The surface this nanobody covers on its target, the small ribosomal subunit protein bS6 from Anaerolineae, centres on a beta strand near the C terminus. A helix flanks that strand on one side, and further strands and a loop lie on the other.

Target sequence: MRTYELTFIVATDVNEEELNGVVSQVQGWVEESSGKVVKTDHWGRRRLAYSIAEFNEGHYVSLDCELEQKALPELERNLKLAAHMLRYLLIRVGE

Starting nanobody: QVQLVESGGGLVQPGRSLRLSCAASGYTFIAFYDAWYRQAPGKQRELVASIDSDGNTEYADSVKGRFTISRDNGKNTVYLQMNSLKPEDTAVYYCNVGLGNYWGQGTQVTVSS

Predicted starting complex, target first:
């Protein structure tokens, strides 16, 4: 188990219910990989530095997670196929 | 704290090559989307090339076939190989690592006779 920070950007063509659905789906993938979501932070709607797929803004969400390193490949597979997902960043936190 | 070290910019004649580097330190990036952007005077910053964790790349049409983005994950460094440079490539080039949170200071590339 290591600590990770997963930040992702959701397209702004979704409503609040759809946004929450995407967030819940990502949380579910962490938990399905025997991980733990420690904290979820909604950073809100923010202007992108550059357009992504014709979007100029995105919904930023950050999860603090505990995961085993072996779970990362499947988590990334799901993130790459996720609907409404513009970008994601996964960082290992600490040592 | 993420620290970025850019290098490789300069003044060159048309047709010559430059290689830009952007080394990131401070965090271990597992899944990422890294990019080079450029901004010419009076223009908006535009995406030049991007690379993701799987090595998938995208290029602006104006640089396809001439520029190559790559990454050395062991060194946490992203590169832009720029061949067959043209005056139109003159700009400040910025590396961006992560989700737009980590930008280099910019390095000037000038292509002139």
């Amino acid at each position: 188990m290591r600590t990770y920070e997963l930040t992702f950007i959701v397209a702004t063509d979704v409503n609040e219910e759809e946004l929450n659905g995407v967030v819940s789906q990502v949380q579910g993938w962490v938990e399905e990989s025997s991980g733990k979501v420690v904290k979820t932070d909604h950073w809100g709607r923010r202007r992108l530095a550059y357009s992504i797929a014709e979007f100029n803004e995105g919904h930023y969400v950050s999860l603090d997670c505990e995961l085993e390193q072996k779970a990362l490949p499947e988590l990334e597979r799901n993130l790459k196929l996720a609907a409404h997902m513009l970008r994601y960043l996964l960082i290992r936190v600490g040592e | 704290q993420v620290q970025l070290v850019e290098s490789g910019g300069g003044l060159v004649q048309p047709g010559r090559s430059l290689r830009l580097s952007c080394a990131a330190s401070g965090y271990t990036f597992i899944a990422f989307y890294d990019a080079w952007y450029r901004q010419a005077p009076g223009k908006q910053r535009e995406l030049v090339a991007s690379i993701d964790s799987d090595g998938n790349t995208e290029y602006a049409d104006s640089v396809k076939g001439r520029f190559t983005i790559s990454r050395d994950n062991g060194k946490n460094t992203v590169y832009l190989q720029m061949n067959s440079l043209k005056p139109e490539d003159t700009a400040v080039y910025y590396c961006n690592v992560g989700l737009g949170n980590y930008w280099g200071q910019g390095t000037q590339v000038t292509v002139s006779s």

Residues are numbered sequentially along each chain, not by an antibody scheme. All the structures and binding outcomes here come from computation, and none has been measured.

In the starting model, the binder's CDR1 runs alongside the target strand spanning R87 to V93, with binder T28, I30 and A31 forming backbone hydrogen bonds to target R92 and L90. In CDR2, D54 makes a salt bridge with K80 on the target helix. L99 of CDR3 rests on the target's sheet, and framework residues Y37 and W103 meet the target loop at Y50 and A49. Each variant is built from and compared with the parent sequence, meaning the best design so far.

## Variant 1: G98M

G98M, in CDR3, ranks about level with the parent sequence. The glycine only grazes target L89, whereas methionine reaches target T7, F8, I9, R87, Y88 and L89. Much of that surface is already covered by the neighbouring binder L99, which now gives up T7 and L89 and picks up target Y50 and I52. Binder A31 also loses its packing against target L90. The new contacts seem to be largely a trade for old ones, and the mutation is not kept.

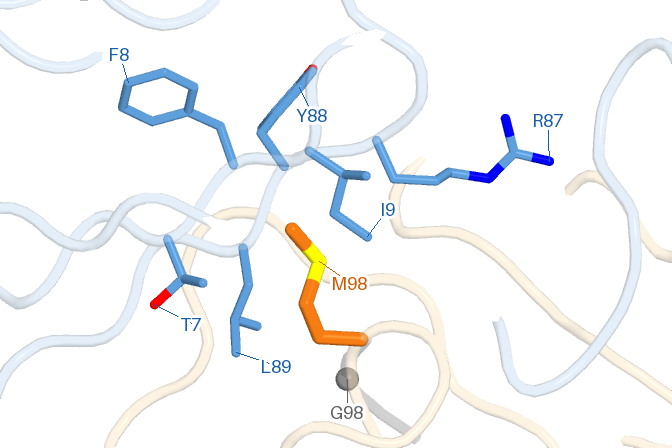
G98M beside target T7, F8, I9 and R87 to L89, with the old side chain in gray, the new one in orange and target residues in blue. Throughout, dashed lines are the polar contacts of just the one model drawn; the description keeps to bonds found in a majority of the models.

## Variant 2: I30T

The CDR1 mutation I30T is predicted to destabilize the complex. In the parent, I30 hydrogen bonds to the backbone of target L90 and lies against L90 and R92. The variant cannot be placed reliably, so its contacts are unknown. Threonine keeps the branched shape but is smaller and carries a hydroxyl, probably a poor match for a leucine and the aliphatic stem of an arginine. I30 stays.

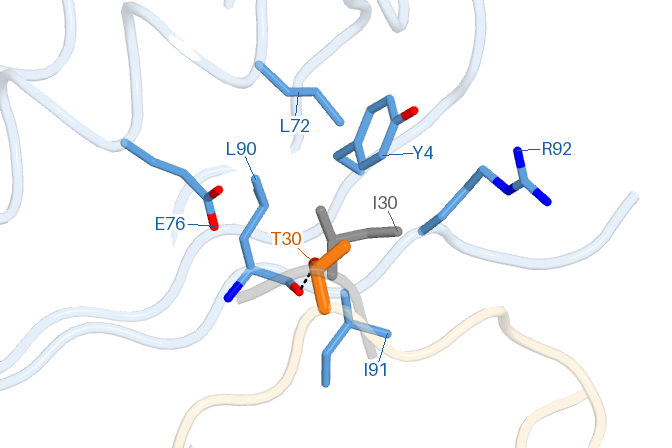
I30T with target Y4, L72, E76 and L90 to R92.

## Variant 3: Y27H

With Y27H, also in CDR1, the nanobody ranks lower. The tyrosine sits against target I91, and the prediction offers no dependable arrangement for the histidine variant. A smaller, more polar ring may cover that hydrophobic side chain less well. The parent is unchanged.

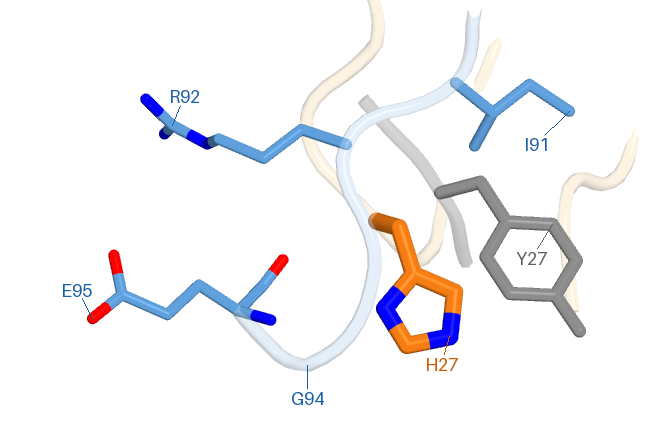
Y27H near target I91, R92, G94 and E95.

## Variant 4: L99I

L99I, in CDR3, is expected to give a weaker binder. Leucine lies across target T7, I9, R87, Y88 and L89, while the binding mode with isoleucine is uncertain. The two residues are the same size and similarly hydrophobic, which points to shape: isoleucine branches right next to the backbone and may restrict how the loop settles. The mutation is dropped.

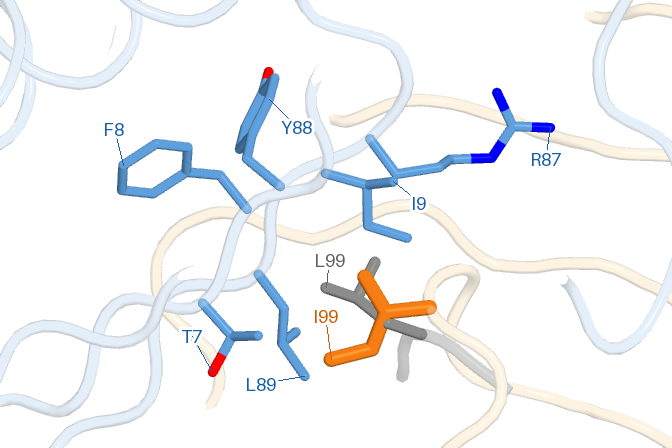
L99I among target T7, F8, I9 and R87 to L89.

## Variant 5: F32V

Introducing F32V into CDR1 leaves the ranking essentially unchanged. Phenylalanine only brushes target Y88 and L89, and valine makes firmer contact with L89. Binder I30 also gains target I91, and binder S53 hydrogen bonds to target E76. These additions bring no predicted benefit, so F32 remains in the parent.

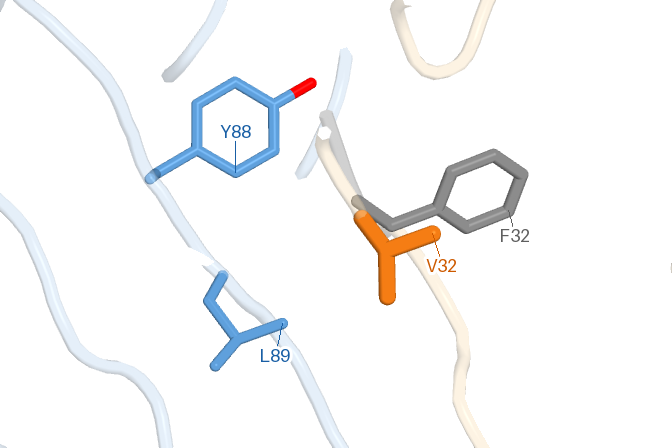
F32V next to target Y88 and L89.

## Variant 6: A31W

A31W, in CDR1, is predicted to stabilize the complex. Alanine touches target Y88 and L90 and forms a backbone hydrogen bond with L90. Tryptophan preserves all of this and extends between the sheet and the helix, reaching target L6, L72, L75, E76 and L79. It also hydrogen bonds to E76. The indole plausibly suits this site because its ring covers leucines while its NH serves the acidic neighbour. This variant becomes the parent sequence.

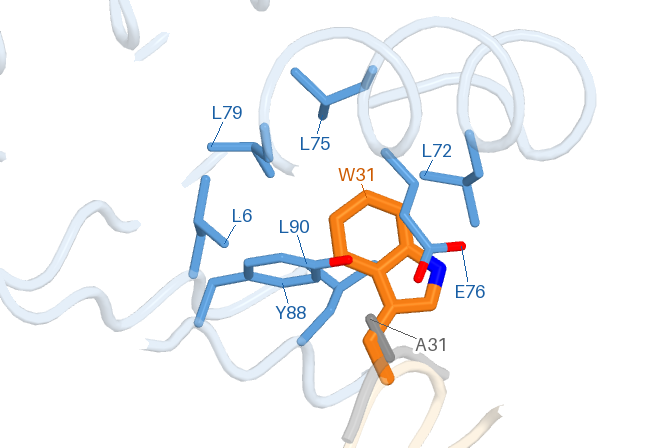
A31W with target L6, L72, L75, E76, L79, Y88 and L90.

## Variant 7: W31N

At the same position, W31N ranks about the same as its tryptophan parent. Asparagine gives up the helix contacts, instead hydrogen bonding to the backbone of target Y88 and L90 and lying against Y88 and L89. Binder I30 picks up target L72, and binder Y37 bonds to the backbone of target A49, though binder W103 loses its contact there.

Bulk is therefore not the only option at position 31. Polar bonds to the strand can apparently compensate for lost hydrophobic burial. With no gain from the swap, W31 is retained.

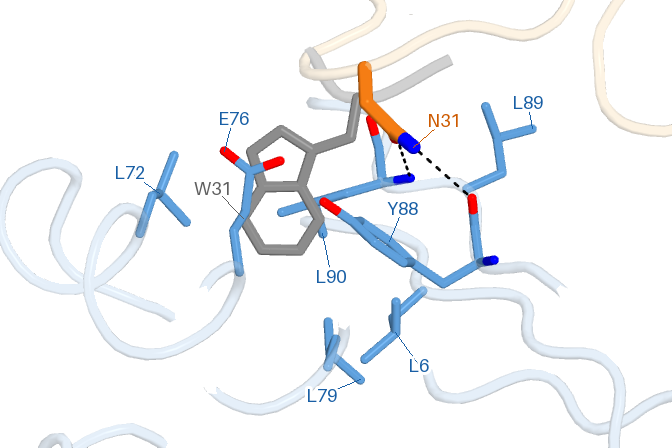
W31N with target L6, L72, E76, L79 and Y88 to L90.

## Variant 8: I30F

The I30F variant ranks far lower. Isoleucine supplies a backbone bond to target L90 and packing against L90 and R92, and with phenylalanine no trustworthy complex emerges. The rigid ring may be too large to fit while the two backbones stay paired. Together with I30T, this suggests that position 30 is sensitive to size and shape, and that being hydrophobic is not enough. The parent keeps I30.

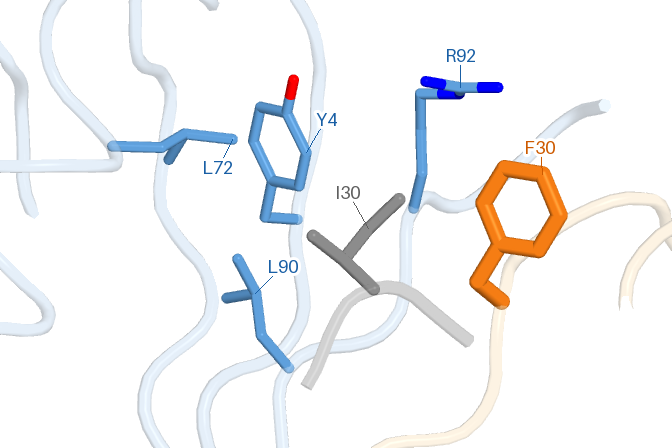
I30F, laid onto the parent's pose, with target Y4, L72, L90 and R92.

## Variant 9: L99M/N101A

The CDR3 pair L99M/N101A is expected to make a stronger binder. Methionine leaves target T7, I9, Y88 and L89 for Y50 and I52, and gains a backbone hydrogen bond with target A49. It keeps the contact with R87 and a backbone bond to target Y60. At position 101, alanine touches target W43 just as asparagine does.

Elsewhere, binder G26 pairs with the backbone of target G94, binder V97 meets target L89, and binder Y102 meets target W43. Lost are the hydrogen bond from binder Y33 to target R87, the packing of binder Y37 against target Y50, and the salt bridge from binder D54 to target K80. A flexible, unbranched methionine may let CDR3 settle against the target loop, but neither mutation can be credited alone. Both are carried forward.

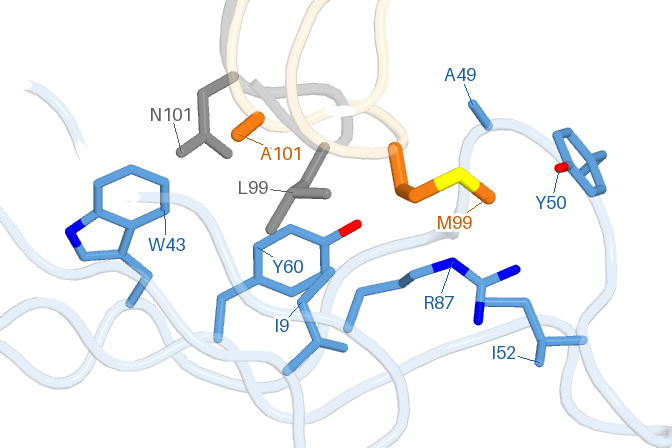
L99M/N101A with target I9, W43, A49, Y50, I52, Y60 and R87.

## Variant 10: Y33D

Y33D, in CDR1, ranks higher than the updated parent. In that parent, the tyrosine leans on target Y50 and hydrogen bonds to it. Aspartate instead forms a salt bridge with target R87, and this charge pairing is a likely source of the gain. Target Y50 is still covered, with the binder's S50 now against it, and binder M99 adds target L48. Binder W31 loses target L6, and binder V97 loses target L89. D33 joins the parent sequence.

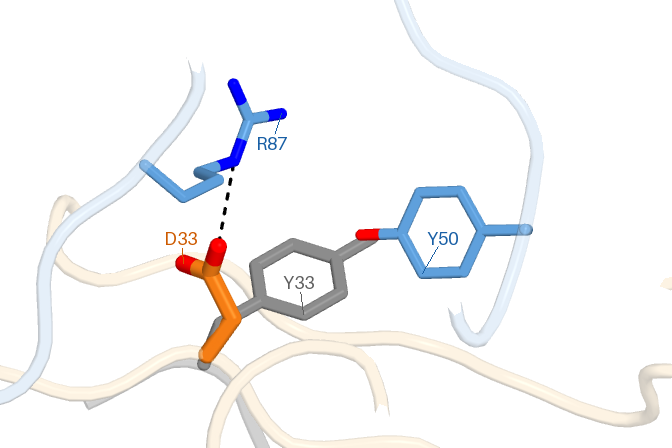
Y33D with target Y50 and R87.

## Variant 11: F32G

A weaker binder is expected from F32G. Phenylalanine makes only glancing contact with target L89, and glycine does the same with Y88 and L89. Nearby, binder F29 moves from target I91 to L89, binder I30 gains target Y4 and I91, and binder Y102 loses target W43. These shifts do not clearly explain the result. Glycine may make CDR1 too flexible, a cost that valine would not carry. The mutation is discarded.

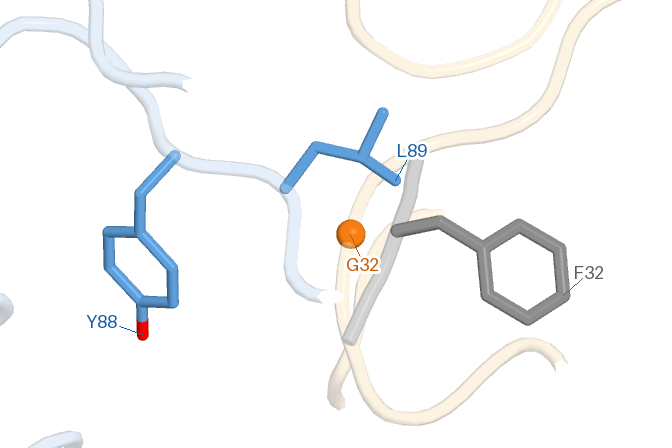
F32G beside target Y88 and L89.

## Variant 12: G100R

G100R, in CDR3, is predicted to destabilize the complex severely. The glycine backbone hydrogen bonds to target R46, and the arginine variant has no well-defined position on the target. A long side chain may not fit where the backbone approaches so closely, and it would bring positive charge near target R46 and R47. G100 stays.

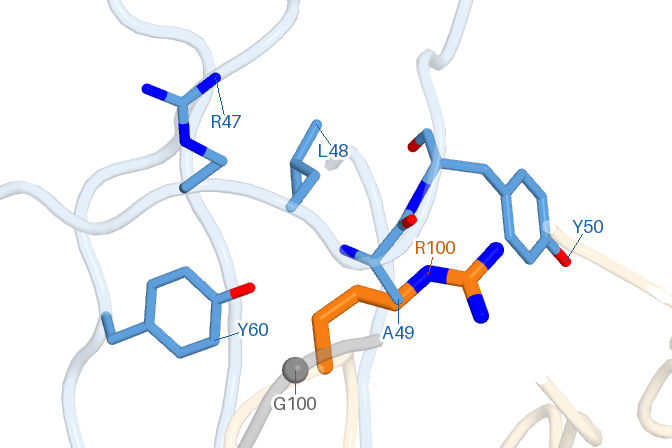
G100R, laid onto the parent's pose, with target R47 to Y50 and Y60.

## Variant 13: F29E/I30G

Combining two CDR1 mutations in F29E/I30G gives a much lower rank. In the parent, F29 lies against target I91, and I30 against L90 and R92. In the variant, E29 takes over the backbone bond to L90 and sits close to target E76, bringing like charges together. G30 only skims target E76 and Y88.

The loop appears to have slipped along the strand: binder G26 and T28 lose their backbone bonds to target G94 and R92, and binder Y27 loses target V93. New contacts from binder V2, F32 and D33, to target I91, L89 and Y50 respectively, do not compensate. Repulsion and lost packing could both contribute, and neither mutation is kept.

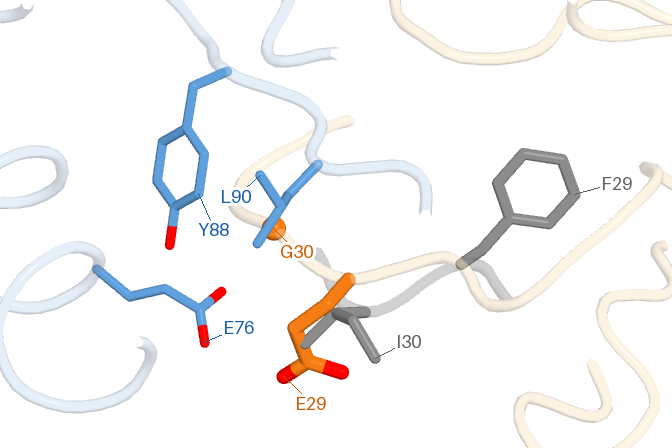
F29E/I30G, with the parent laid onto the new pose, near target E76, Y88 and L90.

## Variant 14: D33S

The D33S variant ranks lower. The salt bridge to target R87 disappears, and serine finds no lasting partner. Binder L47 loses target Y50 and binder M99 loses target L48, while binder V2 gains target I91. Since both tyrosine and serine fall below aspartate here, its advantage probably comes from charge more than from small size. D33 is retained.

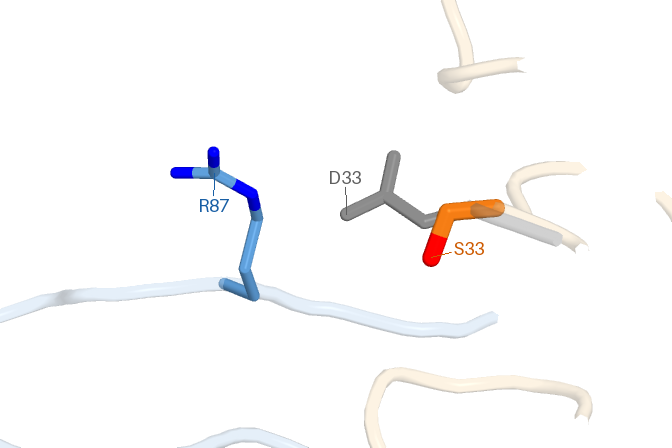
D33S facing target R87.

## Variant 15: A35G/D54S

A35G/D54S, spanning CDR1 and CDR2, is predicted to destabilize the complex. In the current parent, A35 lightly touches target Y50, and D54 again forms its salt bridge with target K80. Neither replacement keeps a consistent contact, although binder W31 regains target L6. The lost charge pair is a plausible cause, but the glycine could also loosen the binder's own structure, and this variant cannot separate the two. The parent stands.

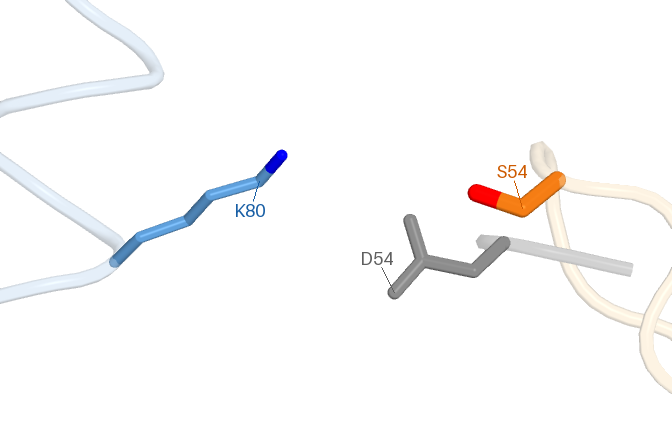
D54S facing target K80.

## Variant 16: F32Y

F32Y is expected to be a stronger binder. Tyrosine, like phenylalanine, makes only marginal contact with target L89, and the sole addition is between binder V2 and target I91. The contacts do not account for the gain, particularly as the V2 contact also appears in lower-ranking variants. An indirect effect on the shape of CDR1 is possible. The mutation is kept.

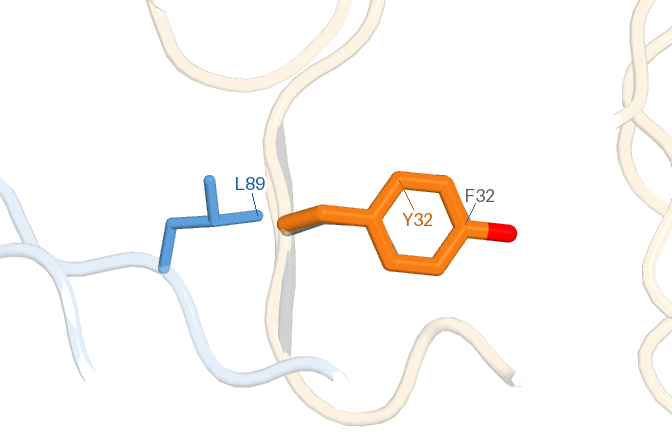
F32Y beside target L89.

## The resulting design

The best design overall carries A31W/F32Y/Y33D/L99M/N101A. It ranks far higher than the starting nanobody, and its interface is predicted with confidence.

Final nanobody: QVQLVESGGGLVQPGRSLRLSCAASGYTFIWYDDAWYRQAPGKQRELVASIDSDGNTEYADSVKGRFTISRDNGKNTVYLQMNSLKPEDTAVYYCNVGMGAYWGQGTQVTVSS

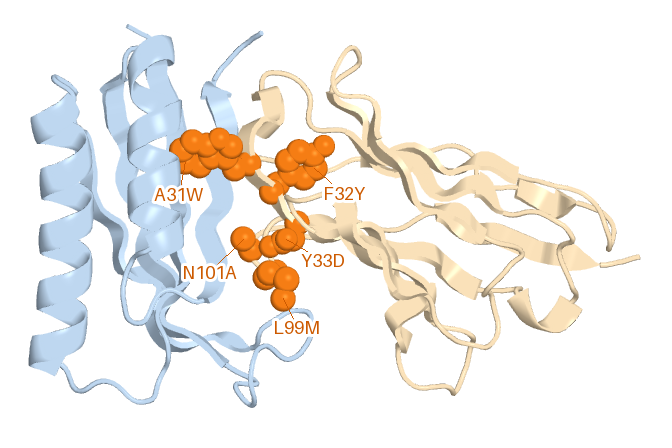
The whole final complex, with the target in pale blue, the binder in pale orange and side chains that differ from the start as orange spheres.

## What this target wants

The predictions favor a CDR1 that stays paired with the target backbone at L90, R92 and G94, through binder positions 26, 28, 30 and 31. Along this stretch they favor isoleucine at 30 and retain aromatic residues at 27 and 29 over target I91. Position 31 does equally well with tryptophan reaching the helix or asparagine bonding to the strand. Tyrosine is preferred at 32, for reasons that remain unclear.

Acidic side chains are favored opposite the target's basic ones, with good support for binder D33 at target R87 and less direct support for binder D54 at target K80. In CDR3, the predictions favor M99 together with A101, which meet the target's L48 to I52 loop and W43 respectively, and a glycine between them.

They disfavor threonine or phenylalanine at 30, histidine at 27, glycine at 32, serine at 33, isoleucine at 99 and arginine at 100. An acidic residue near target E76 is also suspect, though it appears only in a double mutant.